The target is a WD40 repeat domain-containing protein from Planotetraspora silvatica, and the sequence used here may be just one domain of it.

Target sequence: MARATLTGHIDGVAAVVFRPDGTVLATVCRDRTARLWDVRSPYTPRPLGILEGHTDWIRGVAFSPDGIALATTSGDKAVRLWDVRSPNRPQQLAALKGHSAWVWGVAFSPDGTTLATAGGDNIVRLWRAAEGG

The starting binder is a helical minibinder of 91 residues: MEEEEEEIDEEEYKELMKNNKDAQIFLAAFATLFNEAVELAEKGKETEEEMKKKFEEFVEKLKKESDDPSFKKFLRYMKRLMLSLIKSFFS

The site on the target includes a nonpolar stretch from Val13 to Phe18, a loop around Gly22, and another loop from Val39 to Pro45, with Arg30, Arg40 and Arg59 supplying positive charge. Every structure and outcome here comes from computation rather than experiment. Each variant is made from the best design so far, called the baseline, and compared with it. Mutations always refer to the binder.

## Variant 1

What happens to predicted affinity when I8Y, F30L, A31R and F34L enter the binder? It falls sharply.

In the baseline, helix 2 lays Phe30 on target Phe18, Ala31 on target Val16, and Phe34 across target Val13, Ala15 and Val16. Loop residue Ile8 only grazes target Pro42. The variant has no reliable modelled placement, but losing two rings and pushing a long, charged arginine into a nonpolar patch are plausible causes.

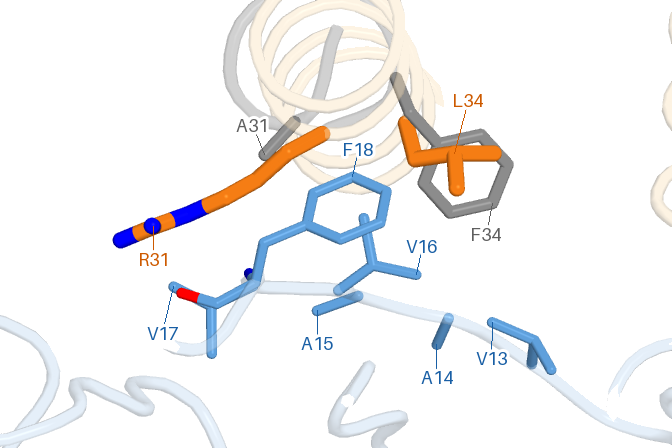
A31R and F34L, overlaid on the earlier pose near target Val13 to Phe18, with old side chains gray, new ones orange and target residues blue. These views use one predicted model apiece and draw its polar contacts as dashes; only those that persist from model to model count as bonds in the text.

## Variant 2

Is the Y13E, L27M variant predicted to bind more tightly than the baseline? No, far less tightly.

Tyr13 in helix 1 had hydrogen-bonded to the backbone of target Gly22 and leaned on target Arg40, while Leu27 in helix 2 covered target Phe18 and Gly22. No dependable pose emerges. Methionine is a mild substitution, so suspicion falls on the lost tyrosine, though neither is tested alone.

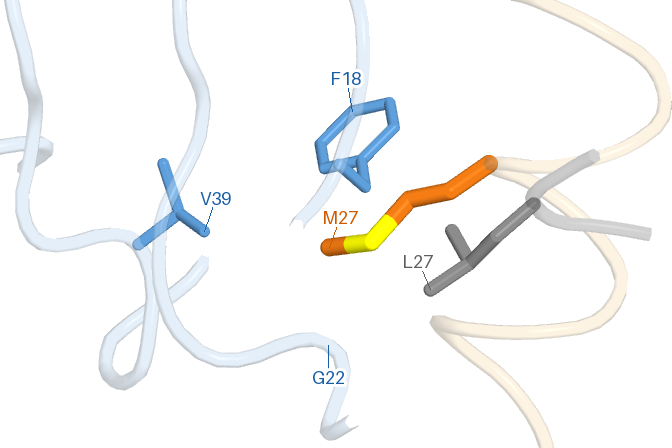
L27M beside target Phe18, Gly22 and Val39.

## Variant 3

Do Q24R and Y77G make a better, worse or equivalent binder? A better one, by prediction, and both are carried forward.

Position 24 makes no steady target contact before or after. Tyr77 in helix 4 had packed on target Val39 and Pro42 and hydrogen-bonded to that loop's backbone, whereas glycine just brushes target Pro42 and Tyr43. Binder Tyr13 now gains target Thr23 and Pro42, although binder Glu10 comes near the like-charged target Asp38. Removing the ring may let helix 1 settle closer.

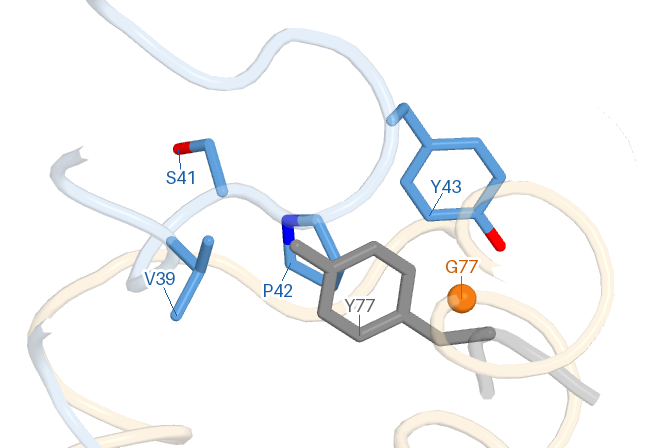
Y77G with target Val39, Ser41, Pro42 and Tyr43.

## Variant 4

How do E6I, E7L, E10D and G77F affect recognition of the target? Predicted recognition suffers badly.

Glu10 in helix 1 had formed salt bridges with target Arg40 and Arg46 and a hydrogen bond to target Ser41. In the binder's opening loop, Glu7 rested on target Tyr43 and Glu6 skimmed it. Aspartate keeps the charge with less reach, and phenylalanine refills the space at 77. Either could matter, but the variant's placement is too uncertain to tell.

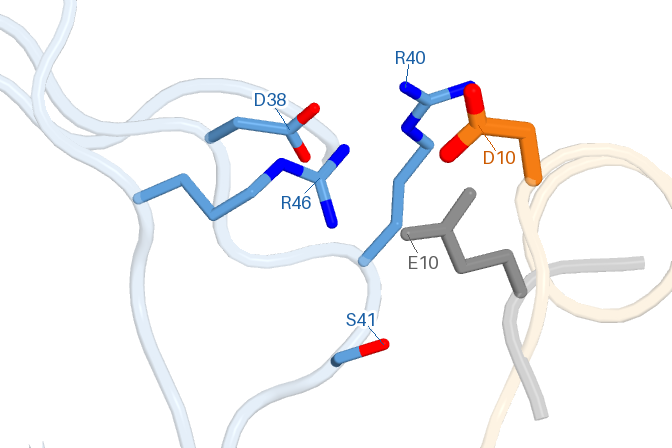
E10D, overlaid on the earlier pose, with target Asp38, Arg40, Ser41 and Arg46.

## Variant 5

Do A31L, F34V, E42A and R76Y help, hurt or make no difference? They hurt predicted binding greatly.

Glu42 had no lasting target contact and Arg76 hardly reached target Tyr43, but Ala31 and Phe34 both sat on target Val16. With no trustworthy pose, we can only infer that leucine crowds one spot while valine underfills the other. Keeping side chains nonpolar may not suffice when their shapes change.

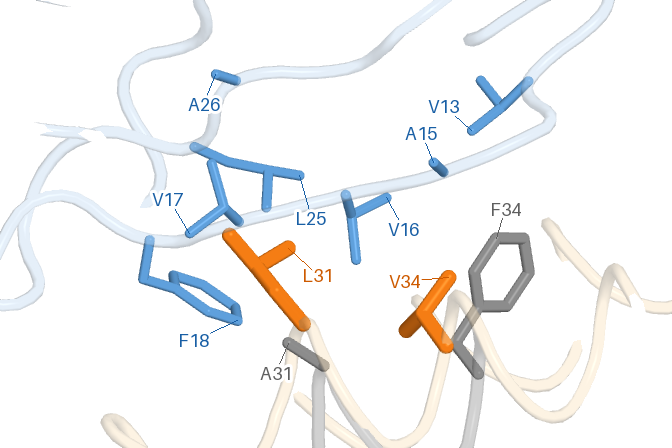
A31L and F34V, overlaid on the earlier pose, near target Val13, Ala15, Val16 and Phe18.

## Variant 6

Is it correct to say that the E10Q, F30H variant outperforms the baseline? No, it is predicted to underperform by a wide margin.

Gln10 still packs on and hydrogen-bonds to target Arg40, but cannot form glutamate's salt bridges. His30 stays on target Phe18, offering a smaller, more polar ring. Binder Leu85 also loses target Val13. Contacts can evidently persist while their chemistry becomes less suitable.

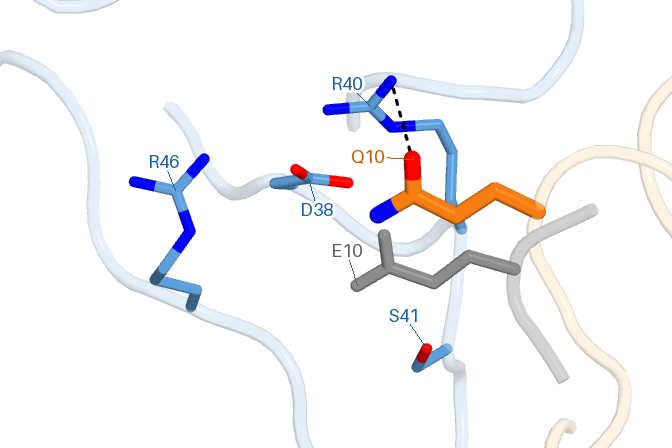
E10Q with target Asp38, Arg40, Ser41 and Arg46.

## Variant 7

What do E2A, L27Q, E42Y and F89A do to predicted affinity? It rises, and all four join the baseline.

Gln27 keeps leucine's packing on target Phe18 and Gly22 and adds a hydrogen bond to the Gly22 backbone. Tyr42 in helix 2 lies against target Arg30 and Arg59, where glutamate had no steady contact; aromatic rings stack well on arginine. Position 89 remains marginal and position 2 makes no stable contact.

Elsewhere, binder Glu39 gains a salt bridge to target Arg59, and binder Met78 and Leu81 reach target Phe18. The credit belongs to the set as a whole.

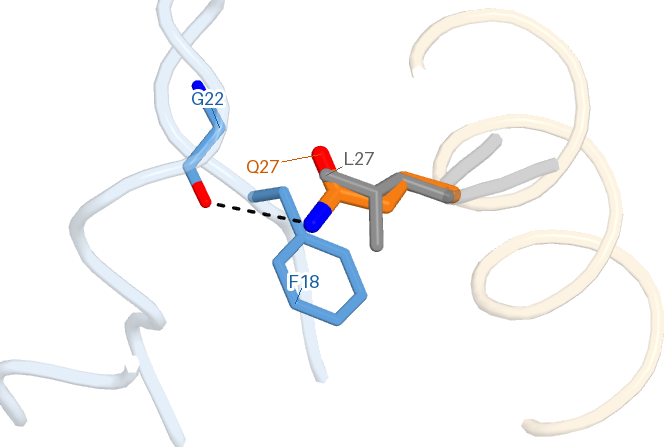
L27Q with target Phe18 and Gly22.

## Variant 8

Does the S84A, A89F variant bind more tightly in the model? No, less tightly.

In helix 4, Ser84 had lightly touched target Thr5 and Leu6, and alanine gives that up. The restored Phe89 makes a hydrogen bond to target Arg30 through its own backbone, with no firm packing for its ring. These small contact changes do not clearly explain the decline.

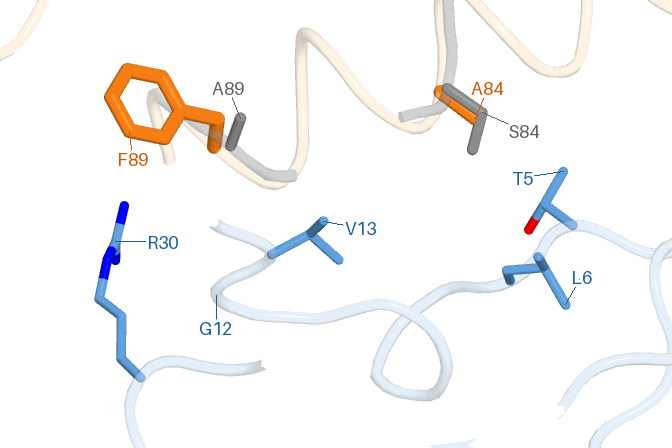
A89F and S84A with target Thr5, Leu6, Gly12, Val13 and Arg30.

## Variant 9

With E7F, D9S, G77A and A89V, is the binder better, worse or equivalent? It is predicted to be worse.

Phe7 rests on target Tyr43 as glutamate did, Ser9 gives up a faint touch on target Arg40, and Val89 only grazes target Val13. Ala77 now packs on target Pro42 and Tyr43, while binder Ile8 loses Pro42. Even a methyl group at 77 may displace a neighbour, though the other mutations could contribute.

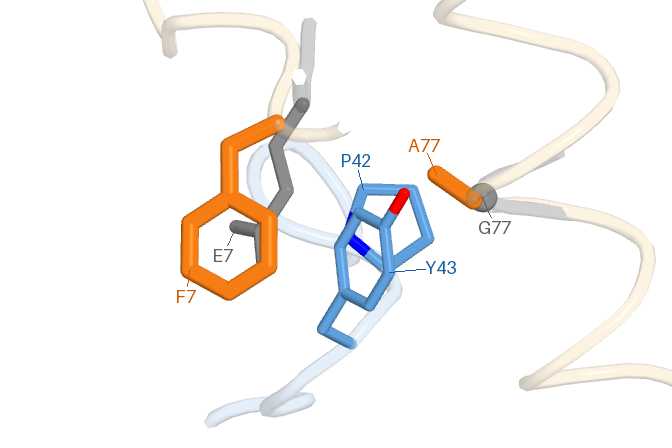
G77A and E7F with target Pro42 and Tyr43.

## Variant 10

What is the effect of L81V and L85F on how well the binder recognises its target? Modelled recognition deteriorates sharply.

These helix 4 leucines had covered a broad nonpolar surface: Leu81 on target Leu6, Phe18, Leu25 and Val39, and Leu85 on target Leu6, Val16 and Leu25. Val81 packs only on target Pro45, while Phe85 lies on target Ile10, Leu25 and Thr27. Binder Phe30 also loses target Phe18, suggesting that the misfit spreads beyond this helix.

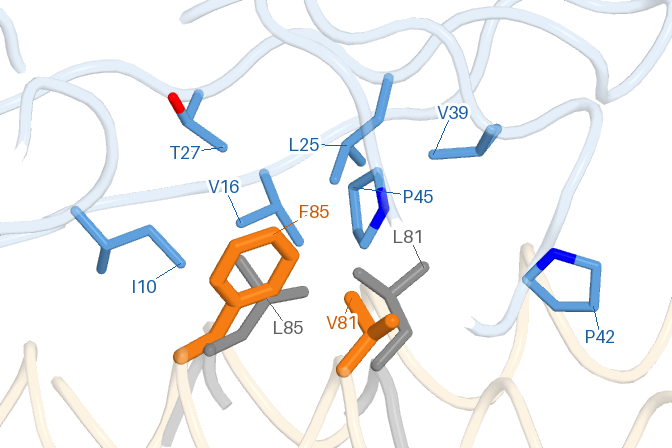
L85F and L81V with target Ile10, Val16, Leu25, Thr27, Val39, Pro42 and Pro45.

## Variant 11

Would you rate E7A, F30S, A31P and R76F as helpful, harmful or neutral? They are very harmful to predicted binding.

The model cannot place this variant with confidence. Serine removes the ring that met target Phe18, and proline, replacing the alanine on target Val16, probably distorts helix 2. Glu7 and Arg76, both previously near target Tyr43, change too, so the causes cannot be separated.

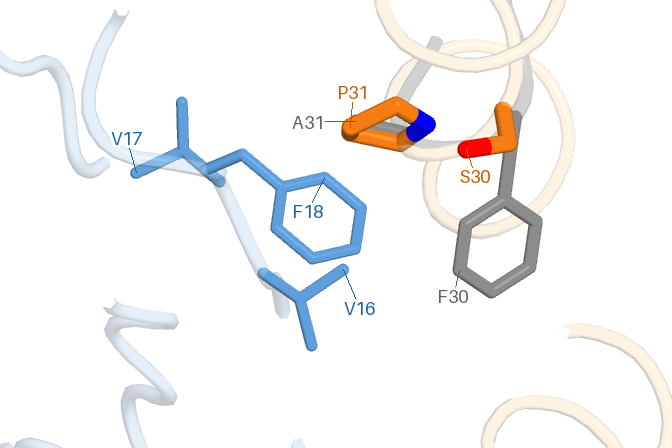
A31P and F30S with target Val16, Val17 and Phe18.

## Variant 12

Can we say that Q27I, F34W, Y42E and A89F together beat the baseline? No, the prediction puts them far behind.

Ile27 keeps its packing but cannot hydrogen-bond to target Gly22. Trp34 bonds to the backbone of target Ala14 and trades target Val13 for Ala15, while binder Ala31 and Asn35 lose packing, as though the larger ring props helix 2 away. Glu42 swaps tyrosine's packing for a salt bridge to target Arg59, and Phe89 again bonds through its backbone to target Arg30.

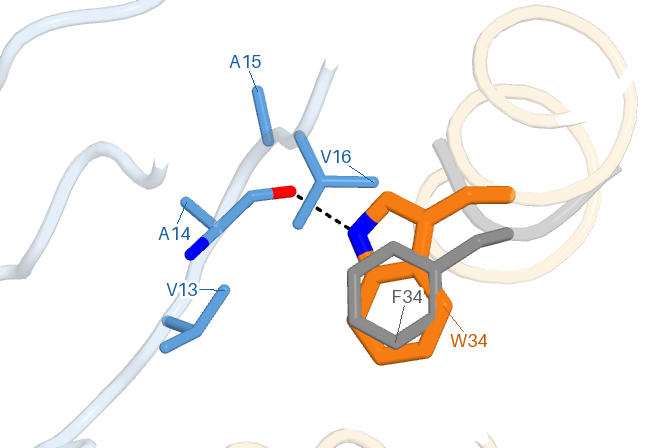
F34W with target Val13, Ala14, Ala15 and Val16.

## Variant 13

How does predicted affinity respond to K14D and G77Y? It drops steeply.

Lys14 in helix 1 had packed against target Arg40 despite their like charges, and aspartate replaces this with a salt bridge. Tyr77 packs on target Pro42. However, the binder shifts, and its Tyr13 loses target Thr23 and Pro42. An attractive new charge pair apparently cannot offset a poorer overall fit.

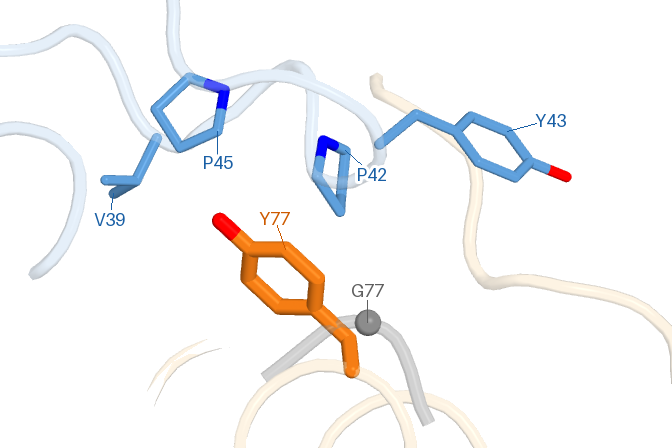
G77Y with target Val39, Pro42, Tyr43 and Pro45.

## Variant 14

Is a tighter hold on the target expected from E7L, D9T, Y42H and G77L? No, a much weaker one.

Glu7 had rested on target Tyr43, and Asp9 had skimmed target Arg40. Histidine offers target Arg30 and Arg59 a smaller ring than tyrosine did, and leucine adds bulk beside target Pro42. Crowding at 77 would fit earlier results, but there is no credible pose to confirm it.

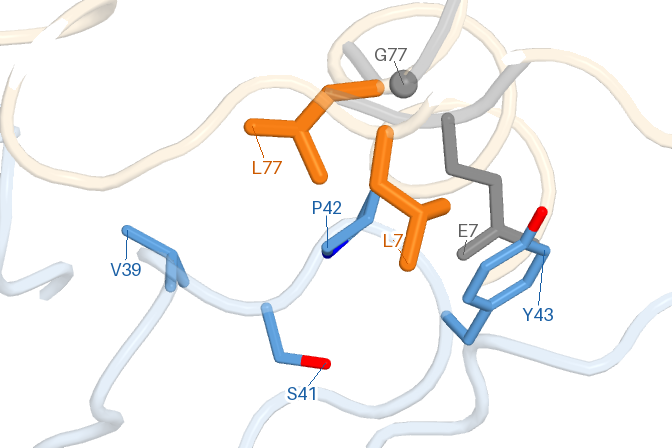
G77L and E7L with target Val39, Ser41, Pro42 and Tyr43.

## Variant 15

Do F34Y and G77Y leave the binder better, worse or about the same? Worse, according to the prediction.

Tyr34 retains target Val13 and Val16 and adds a hydrogen bond to the Val13 backbone. Tyr77 packs on target Ala4 and Pro42 and bonds to the backbone of target Val39. Yet, as in variant 13, binder Tyr13 loses target Thr23 and Pro42, and binder Glu10 loses target Ser41. The repetition suggests that tyrosine at 77 competes with helix 1 for this loop.

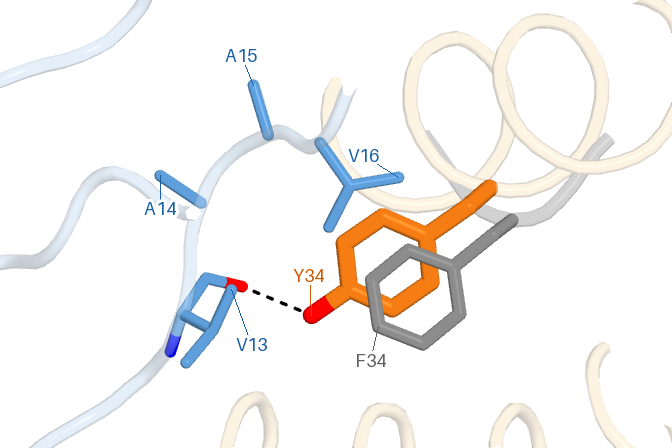
F34Y with target Val13, Ala14, Ala15 and Val16.

## Variant 16

How well does the binder recognise the target after Q27R and Y42E? Predicted recognition suffers.

Arg27 packs on target Phe18 and Gly22 but lacks glutamine's hydrogen bond. Glu42 forms salt bridges with both target Arg30 and Arg59, which may be worth less than tyrosine's packing, since water competes for exposed charges. Farther away, binder Glu7, Ile8 and Glu10 lose packing on the target's Arg40 to Tyr43 segment.

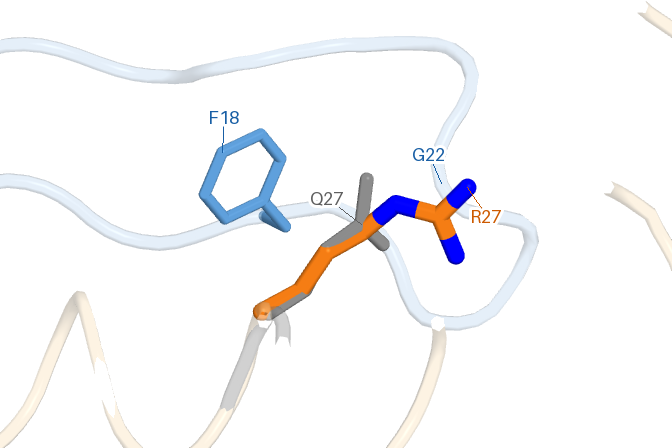
Q27R with target Phe18 and Gly22.

## Variant 17

Do M17H, Q27W, R80M and A89K help, hurt or change nothing? In the model they hurt severely.

Met17 and Gln27 had both met target Gly22, where there may be little room for rigid rings. Arg80 had packed on target Tyr43, and Lys89 would bring positive charge near target Arg30. These explanations remain tentative because the variant finds no convincing placement.

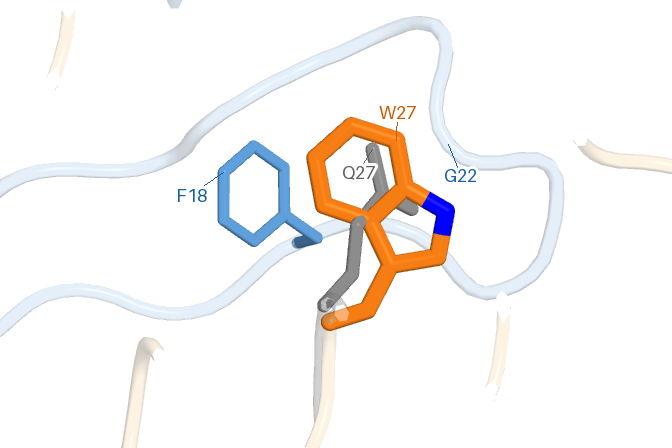
Q27W with target Phe18 and Gly22.

## Variant 18

Is it fair to say that the K14W, G77L, L81Y, S84F variant surpasses the baseline? No, its predicted binding is far poorer.

All four side chains grow: at 14 against target Arg40, at 77 beside target Pro42, at 81 in the nonpolar patch around target Leu25, and at 84 near target Thr5 and Leu6. The resulting pose is unreliable, and overfilling the interface is a likely reason.

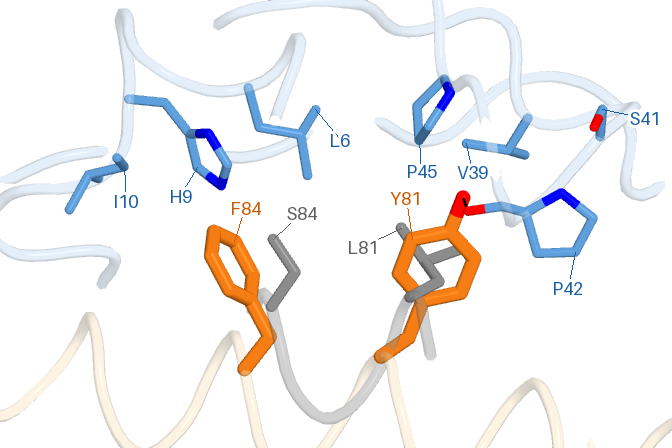
L81Y and S84F with target Leu6, His9, Ile10, Val39, Ser41, Pro42 and Pro45.

## Variant 19

What becomes of predicted affinity with Y13H and L81A? It falls a long way.

His13 keeps target Arg40 and Pro42, but loses target Thr23 and hydrogen-bonds to the backbone of target Val39 and Arg40 instead of Gly22. Ala81 abandons leucine's nonpolar contacts and merely brushes target Ala4 and Pro42. As in variant 10, binder Phe30 loses target Phe18, suggesting that Leu81 helps seat the neighbouring helix.

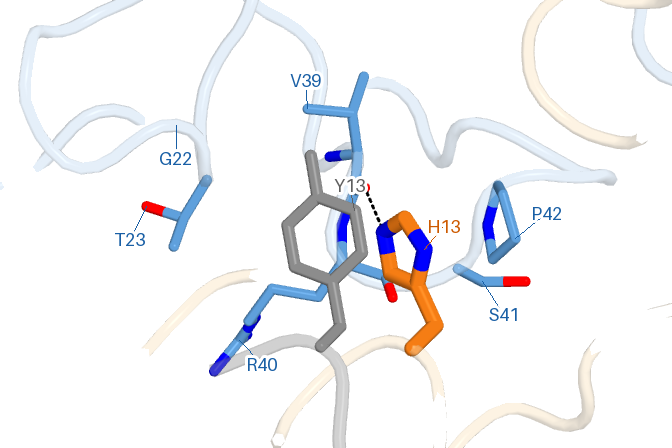
Y13H with target Gly22, Thr23, Val39, Arg40, Ser41 and Pro42.

## What this target wants

The best design overall is variant 7, which carries E2A, Q24R, L27Q, E42Y, Y77G and F89A. It is predicted to bind better than the start, with a confidently modelled interface.

Final sequence: MAEEEEEIDEEEYKELMKNNKDARIFQAAFATLFNEAVELAYKGKETEEEMKKKFEEFVEKLKKESDDPSFKKFLRGMKRLMLSLIKSAFS

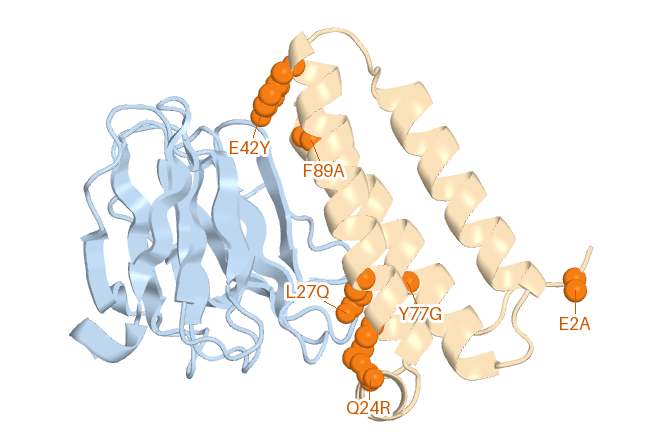
The whole final complex, with the target pale blue, the binder pale orange and side chains that differ from the start as orange spheres.

Because mutations came in groups, the preferences at single positions are inferences. The predictions favor a closely fitted nonpolar centre: binder Phe30, Ala31 and Phe34 over target Val13 to Phe18, with binder Leu81 and Leu85 covering target Leu6, Leu25 and their neighbours.

Around that centre, they favor binder Glu10 for its charge and reach toward target Arg40, Tyr13 and Gln27 for hydrogen bonds to the backbone of target Gly22, and Tyr42 for a ring against target Arg30 and Arg59. Small residues are preferred at binder positions 77 and 89, particularly glycine at 77, which seems to leave room for helix 1.

The predictions argue against resizing the central side chains, adding bulk beside target Pro42, and giving up established packing for a new salt bridge or hydrogen bond.